# A nanobody against a Chlorobiales phosphatase domain protein

A valine sits in the middle of a surface loop, a small greasy spot among threonines, a proline and an arginine, with charged helices nearby. It marks our site on the target, a phosphotyrosine protein phosphatase I domain-containing protein from Chlorobiales. The binder is a nanobody, and every structure and outcome here is a computer prediction, untested in the lab.

Target sequence: MKRSILFLCTANAIRSQIAHALLESLSADFVVYSAGVTPVRTIDKLTFQTLREIGVDISSHRTSDIEEFRHVTLDILITMSATAYRDCPRWLYENEQLICGHWGFEDISGRGAARFRELRDHIMLHLRAFLAEYRPELSRDELAALVRKFTR

Starting nanobody: QVQLVESGGGLVQPGGSLRLSCAASGITFSGATMGWYRQAPGKQRELVARSLYRGPARYADSVKGRFTISRDNDKSTVYLQMNSLKPEDTAVYYCNIIAYDEGSDRVVTSWGQGTQVTVSS

In silico complex, binder last:
């Protein structure tokens, strides 16, 4: 059975979209979602461009509001920005079954393609390190410990 | 370039009211998410209210029922009506925008300079 994971950042236009796309490309073991606490209408052009440069196509992705997930069963929540961590809805952190982690990355909105490539590659390395230790057979407690081990 | 100008702060007695304004320029306002944050001395900046580009407004628990965010897209302005003010509401209030800029196809984030609200007898 696949575990579900949601990447949450501020606008769902850069960081959480990159993590979403890269995890889907790296592993078949997850149902992957992404959202923002304050979503914008459209994904940043450089998010599309820098993922396309490594053969990852997210033309089907859209920005989503975290409130759209109230009725979705989630196994893992990863916050990727300080704002997402602080503004995370109460209904998420009151869910005792939800495994929560914080994998914070720098806000690079407004920056150029070189910075987007650096962020993409940094997220890729982080996800690869997590996946190298992940097994579908992990218990909930083991998985929670693993998610928290990768806190940044 | 996105520019944000807050106004409407001041000194008020407990129980009083103030209305903050934040005027935006250099962006398509109707597609933007706007918010009010506040920062008291020695504390981190915290969310007060958001006017999302879609869906209902959202509020911090500490201000629900007392504060109301609204927007006027024709004037590119977001407002914060603050009623039943308490000494704990004393802070610098900042306007924030997060938006997709169609001219550059890029997401932009901007903050205002802040406006002081002081609630004191």
């Amino acid at each position: 059975m696949k575990r579900s994971i949601l990447f949450l950042c501020t606008a769902n236009a850069i960081r959480s979209q990159i993590a979403h796309a890269l995890l889907e490309s790296l592993s078949a073991d997850f149902v992957v979602y992404s959202a923002g606490v304050t979503p914008v209408r459209t994904i940043d052009k450089l998010t599309f461009q820098t993922l396309r440069e490594i053969g990852v196509d997210i033309s089907s992705h859209r920005t989503s509001d975290i409130e759209e997930f109230r009725h979705v069963t989630l196994d893992i929540l990863i916050t990727m920005s300080a704002t997402a961590y602080r503004d995370c809805p109460r209904w998420l952190y009151e869910n005792e079954q939800l495994i929560c982690g914080h994998w914070g990355f720098e806000d690079i909105s407004g920056r150029g393609a070189a910075r987007f490539r650096e962020l993409r590659d940094h997220i890729m390395l982080h996800l690869r390190a997590f996946l190298a230790e992940y097994r579908p057979e992990l218990s909930r407690d083991e998985l929670a410990a693993l998610v928290r081990k990768f806190t940044r | 370039q996105v520019q944000l100008v807050e106004s409407g702060g001041g000194l008020v007695q407990p129980g009083g009211s103030l209305r903050l304004s934040c005027a935006a320029s250099g962006i398509t306002f109707s597609g933007a998410t706007m918010g009010w944050y506040r920062q008291a001395p020695g504390k981190q900046r915290e969310l007060v209210a958001r006017s999302l580009y879609r869906g209902p407004a959202r509020y911090a628990d500490s201000v629900k029922g007392r504060f109301t965010i609204s927007r006027d897209n024709d004037k590119s302005t977001v407002y914060l009506q603050m009623n039943s003010l308490k000494p704990e509401d004393t802070a610098v209030y900042y306007c924030n925008i997060i938006a997709y800029d169609e001219g550059s196809d890029r997401v932009v984030t901007s903050w205002g300079q802040g406006t002081q609200v002081t609630v004191s007898s």

Residues are numbered sequentially along each chain, without an antibody numbering scheme. The valine is target V40, and the nanobody's three binding loops, CDR1 to CDR3, gather around its stretch of chain. Each mutant makes one change to the running best and is compared with it.

## G31R

G31R, in CDR1, is predicted to destabilize the complex. The binder's glycine only grazes target R41, and the mutant cannot be placed reliably on the target. A long, positive side chain near another arginine may bring both crowding and repulsion.

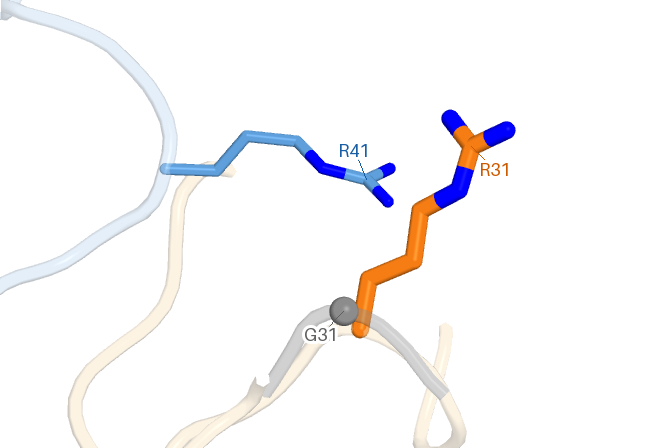
G31R beside target R41, with the old side chain in gray, the new one in orange and target residues in blue. In every panel, a dashed line is a polar contact in that particular model; some don't hold up in repeat predictions, and the text doesn't count them.

## R54F

With R54F, computed binding goes down sharply. This CDR2 arginine forms a salt bridge with target E68, which phenylalanine cannot do. No dependable pose emerges, but an oily ring is plausibly a poor partner for this acidic patch.

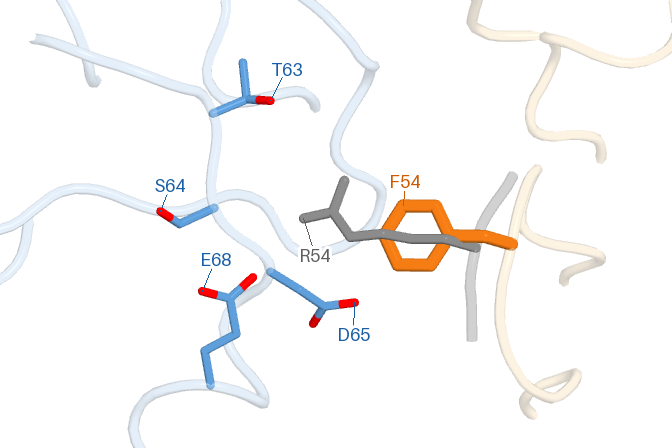
R54F with target T63, S64, D65 and E68.

## I98R

The modelled interaction gets weaker with I98R. The CDR3 isoleucine rests against target V40, one hydrocarbon side chain on another. The mutant's placement is uncertain, though arginine probably brings too much length and charge for that spot.

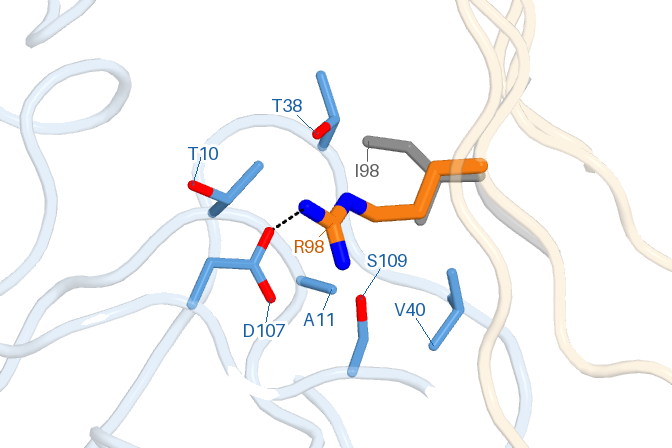
I98R among target T10, A11, T38, V40, D107 and S109.

## V107P

V107P is predicted to destabilize the complex severely. This CDR3 valine lies against target A13, V40 and D44, and its backbone hydrogen-bonds to D44. Proline changes the side chain's shape, stiffens the backbone and removes its NH. Any of these could matter, and there is no trustworthy pose to tell them apart.

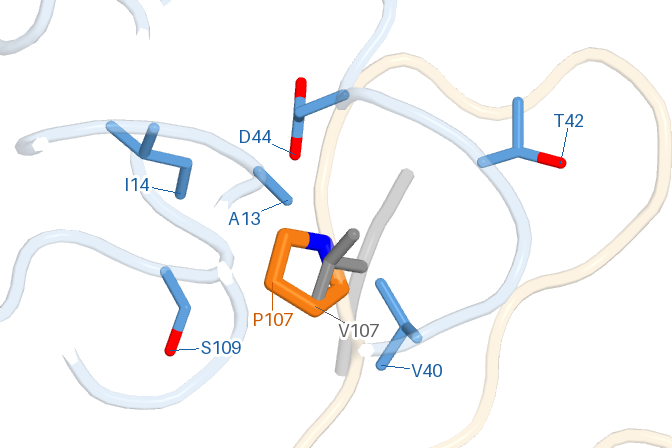
V107P laid onto the earlier design's pose, with target A13, I14, V40, T42, D44 and S109.

## Y53L

Computed binding falls steeply with Y53L. The CDR2 tyrosine spreads across target P39, V40 and R41, while the mutant finds no convincing position. Leucine is hydrophobic too, so the loop may need the reach and flat face of a ring.

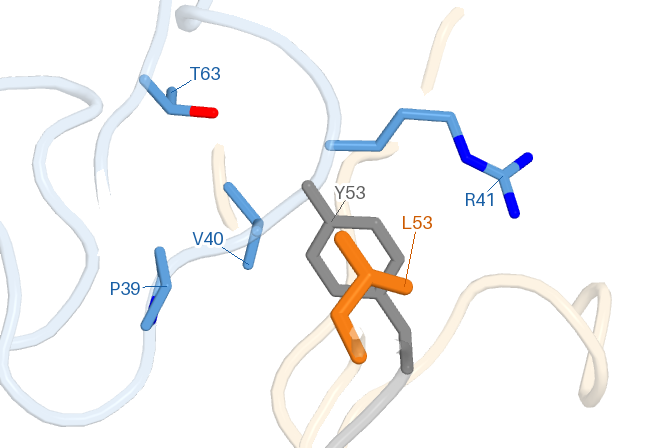
Y53L laid onto the earlier design's pose, with target P39, V40, R41 and T63.

## Y100N

Y100N makes the modelled interaction much stronger. In CDR3, the tyrosine simply leans on target T42. Asparagine keeps that contact, touches V40, and hydrogen-bonds to the backbone of R41 and T42 as well as the T42 side chain.

Its short amide can both donate and accept hydrogen bonds, which likely suits the loop's exposed backbone. Elsewhere, binder T33 loses its hydrogen bond to the backbone of target P39, and binder V107 leaves target A13. Y100N joins the running best.

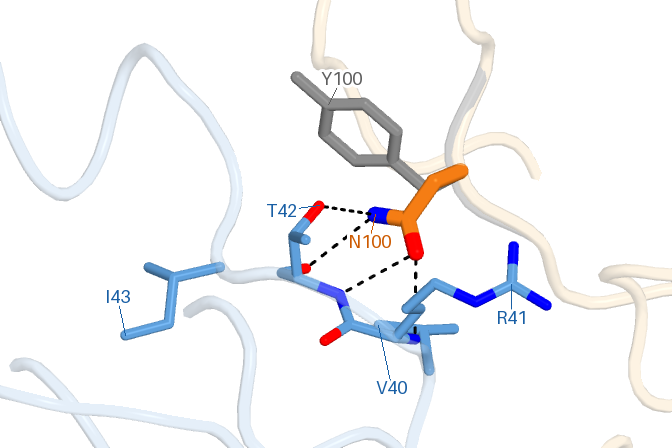
Y100N with target V40, R41, T42 and I43.

## T33I

With T33I, computed binding goes down. The CDR1 threonine sits against target T38, and isoleucine extends that contact to P39 and V40, while binder Y53 loses touch with V40. The larger side chain may displace its neighbor, and it offers no polar group to the target's backbone.

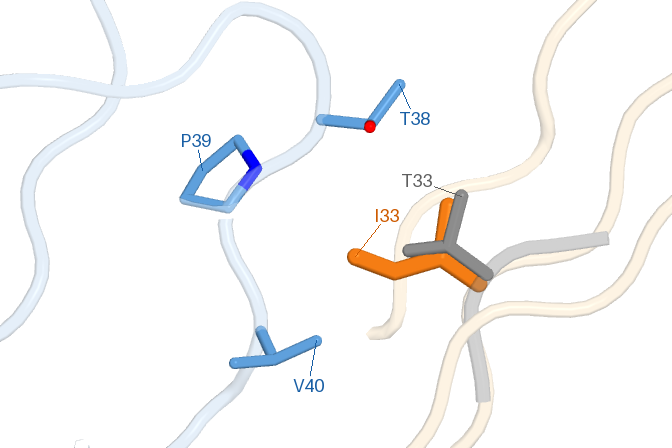
T33I with target T38, P39 and V40.

## L52S

L52S leaves the modelled interaction about the same. The CDR2 leucine touches target T38, whereas serine just brushes P39, and binder T33 recovers its hydrogen bond to the P39 backbone. The loss and gain may cancel. The running best keeps its leucine.

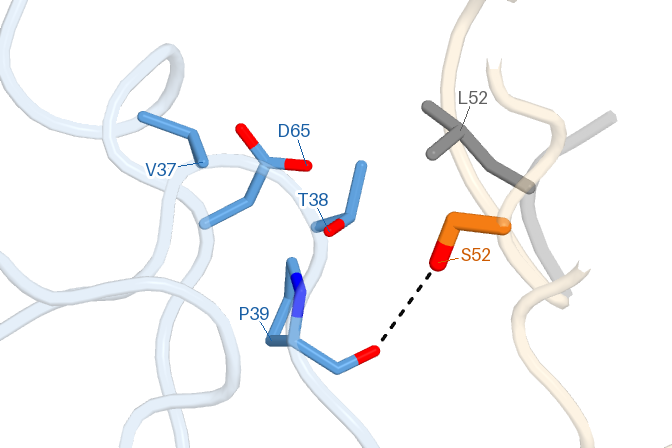
L52S with target V37, T38, P39 and D65.

## V107S

V107S sends computed binding far down. The binder's valine contacts target V40 and D44, and the serine mutant has no reliable pose. Serine retains an ordinary backbone that could still hydrogen-bond to D44. Taken with the proline result, this suggests that valine's branched, nonpolar side chain matters in its own right.

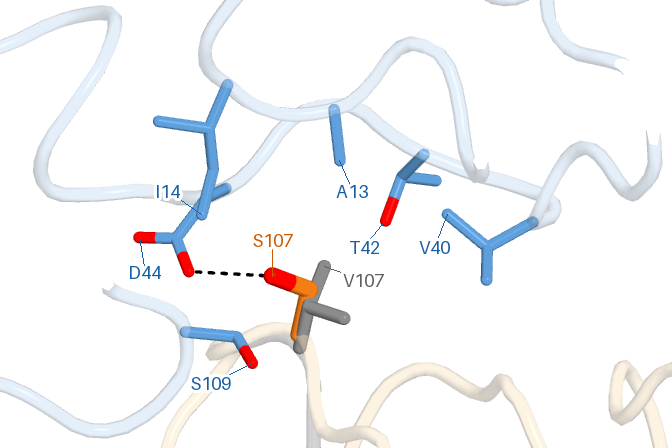
V107S with target A13, I14, V40, T42, D44 and S109.

## D105Q

D105Q is predicted to stabilize the complex. At this CDR3 position, both aspartate and glutamine lie against target K45 and share a backbone-to-backbone hydrogen bond with it. Binder T33 also regains its bond to the backbone of target P39.

The unchanged local contacts do not explain the gain, and giving up a negative charge beside a lysine is hardly an obvious benefit. The change is carried forward.

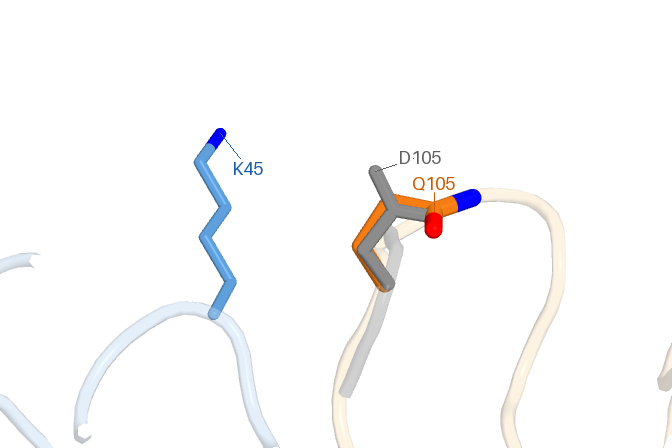
D105Q beside target K45.

## T33N

The modelled interaction gets stronger with T33N. Threonine touches target T38 and hydrogen-bonds to the P39 backbone, while asparagine bonds to the backbone of both. As at binder position 100, an amide seems well matched to this loop.

The surroundings shift too. Binder R50 and L52 settle against target D87 and T38, respectively. R50 loses a hydrogen bond to the backbone of target V37, and binder R58 and I98 part from target E67 and V40. The running best now carries Y100N, D105Q and T33N.

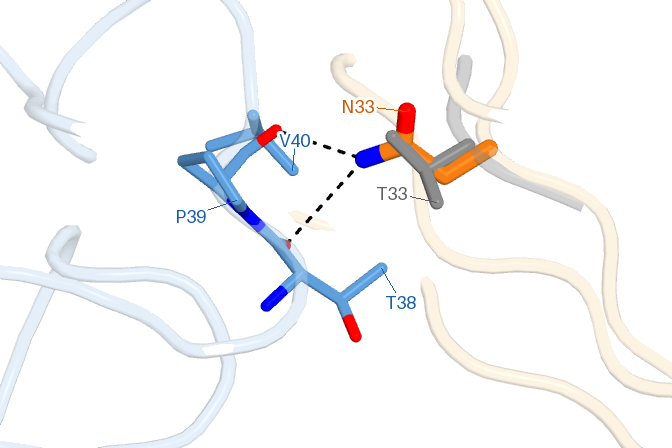
T33N with target T38, P39 and V40.

## R50L

Computed binding holds steady with R50L. The CDR2 arginine touches target T38 and D87 and forms a salt bridge with the latter, while leucine keeps only the T38 contact. The bridge may be worth little overall, since pairing charges means pulling them away from water. Arginine stays.

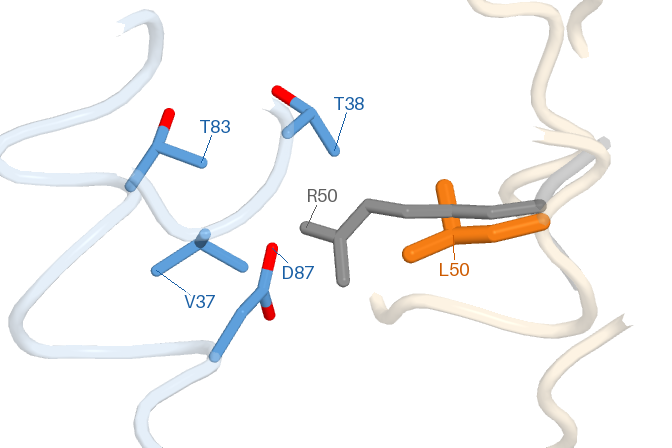
R50L with target V37, T38, T83 and D87.

## S104L

S104L has no clear effect on the modelled interaction. Serine and leucine alike only skim target K45 from this CDR3 position, so the added bulk seems to find little to rest on. The change is not kept.

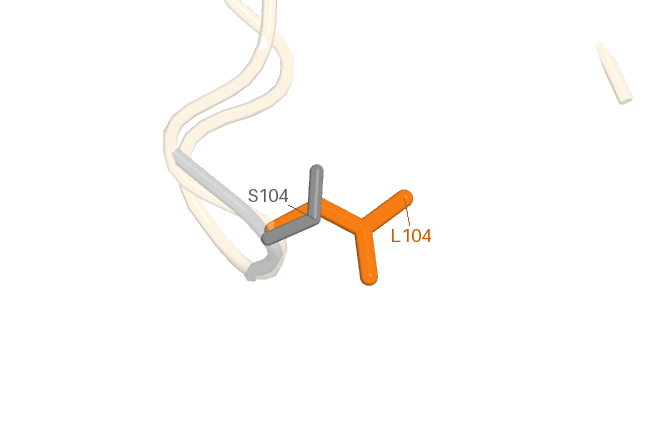
S104L, with no target residue close enough to be drawn.

## E102D

With E102D, computed binding is essentially unchanged. The CDR3 glutamate hardly reaches target R41, while the shorter aspartate forms a salt bridge with it. Water may compete well for both charges, leaving little net gain. The running best retains glutamate.

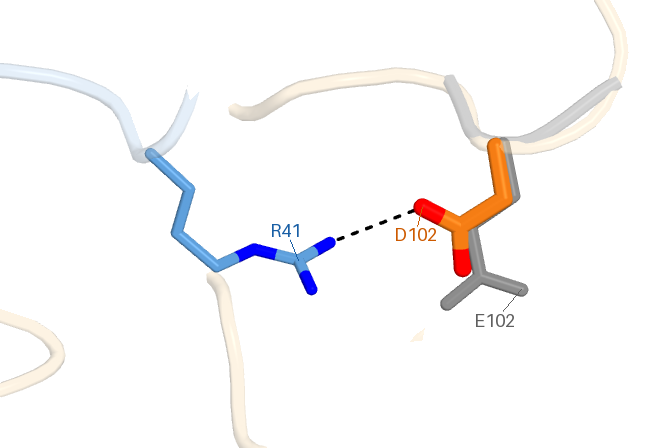
E102D beside target R41.

## N33V

N33V is predicted to destabilize the complex greatly. The binder's asparagine hydrogen-bonds to the backbone of target T38 and P39, but valine merely rests on T38. Farther away, framework residue D61 loses its salt bridge with target R90. Both valine and isoleucine fare worse than the polar residues they replace here, which points to a need for hydrogen bonding.

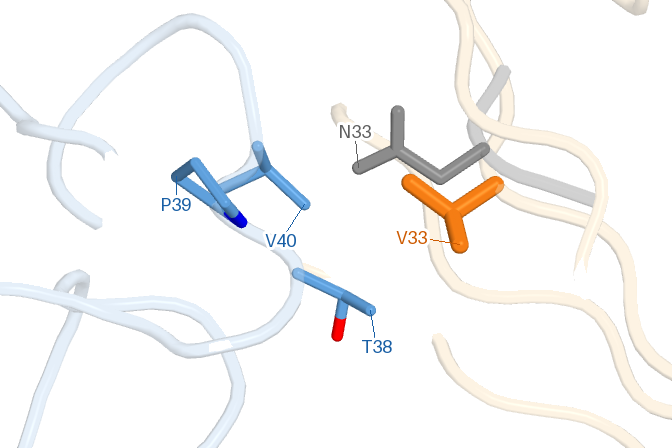
N33V with target T38, P39 and V40.

## S104V

The modelled interaction stays level with S104V. Like serine, valine makes only glancing contact with target K45, although binder R106 now leans on that lysine. Position 104 appears tolerant of all the side chains tried, and serine remains.

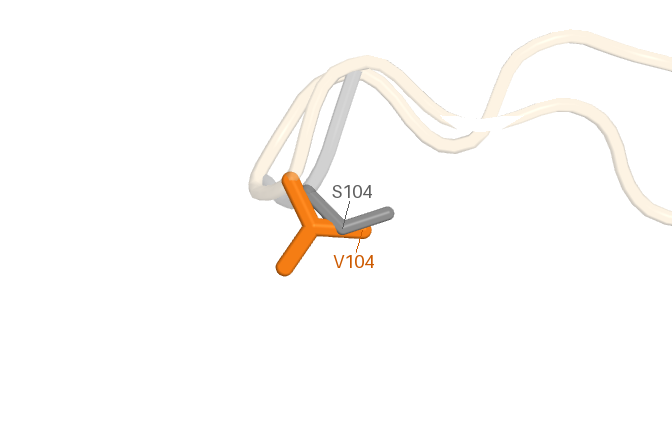
S104V, with no target residue close enough to be drawn.

## The final design

The best design overall combines T33N, Y100N and D105Q. Its predicted binding is much stronger than the starting nanobody's, and its interface is modelled with confidence.

Final nanobody: QVQLVESGGGLVQPGGSLRLSCAASGITFSGANMGWYRQAPGKQRELVARSLYRGPARYADSVKGRFTISRDNDKSTVYLQMNSLKPEDTAVYYCNIIANDEGSQRVVTSWGQGTQVTVSS

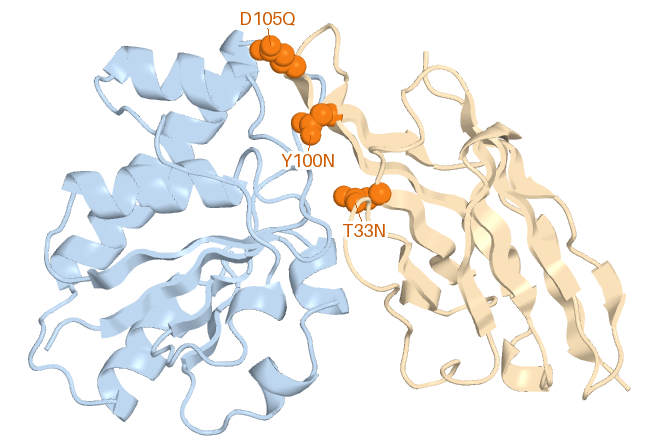
The final complex, with the target in pale blue, the binder in pale orange and the side chains that differ from the start as orange spheres.

## What this target wants

The predictions favor a binder that hydrogen-bonds to the target loop from T38 to T42 while covering V40. Asparagines at binder positions 33 and 100 supply the hydrogen bonds, mostly to backbone. The aromatic Y53 and the branched, nonpolar V107 supply the cover. Beside them, binder Q105 pairs its backbone with target K45, where glutamine is favored over aspartate for unclear reasons. Binder R106 forms a salt bridge with target D44, though that position is never varied.

Other charge pairs are less dependable guides. Losing the bridge from binder position 50 or adding one from position 102 barely moves computed binding. Arginine is strongly favored over phenylalanine at binder position 54, yet in the final model it has lost its bridge to target E68 and sits near the like-charged target R62. The bridges from binder R58 and D61 to target D65 and R90 persist, but neither is tested directly.

On the binder, the predictions argue against branched hydrophobic residues at 33, arginine at 31 or 98, leucine at 53, and proline or serine at 107. Positions 52 and 104 tolerate the changes tried. The clearest predicted gain comes from a small amide placed where it can meet the target's exposed backbone.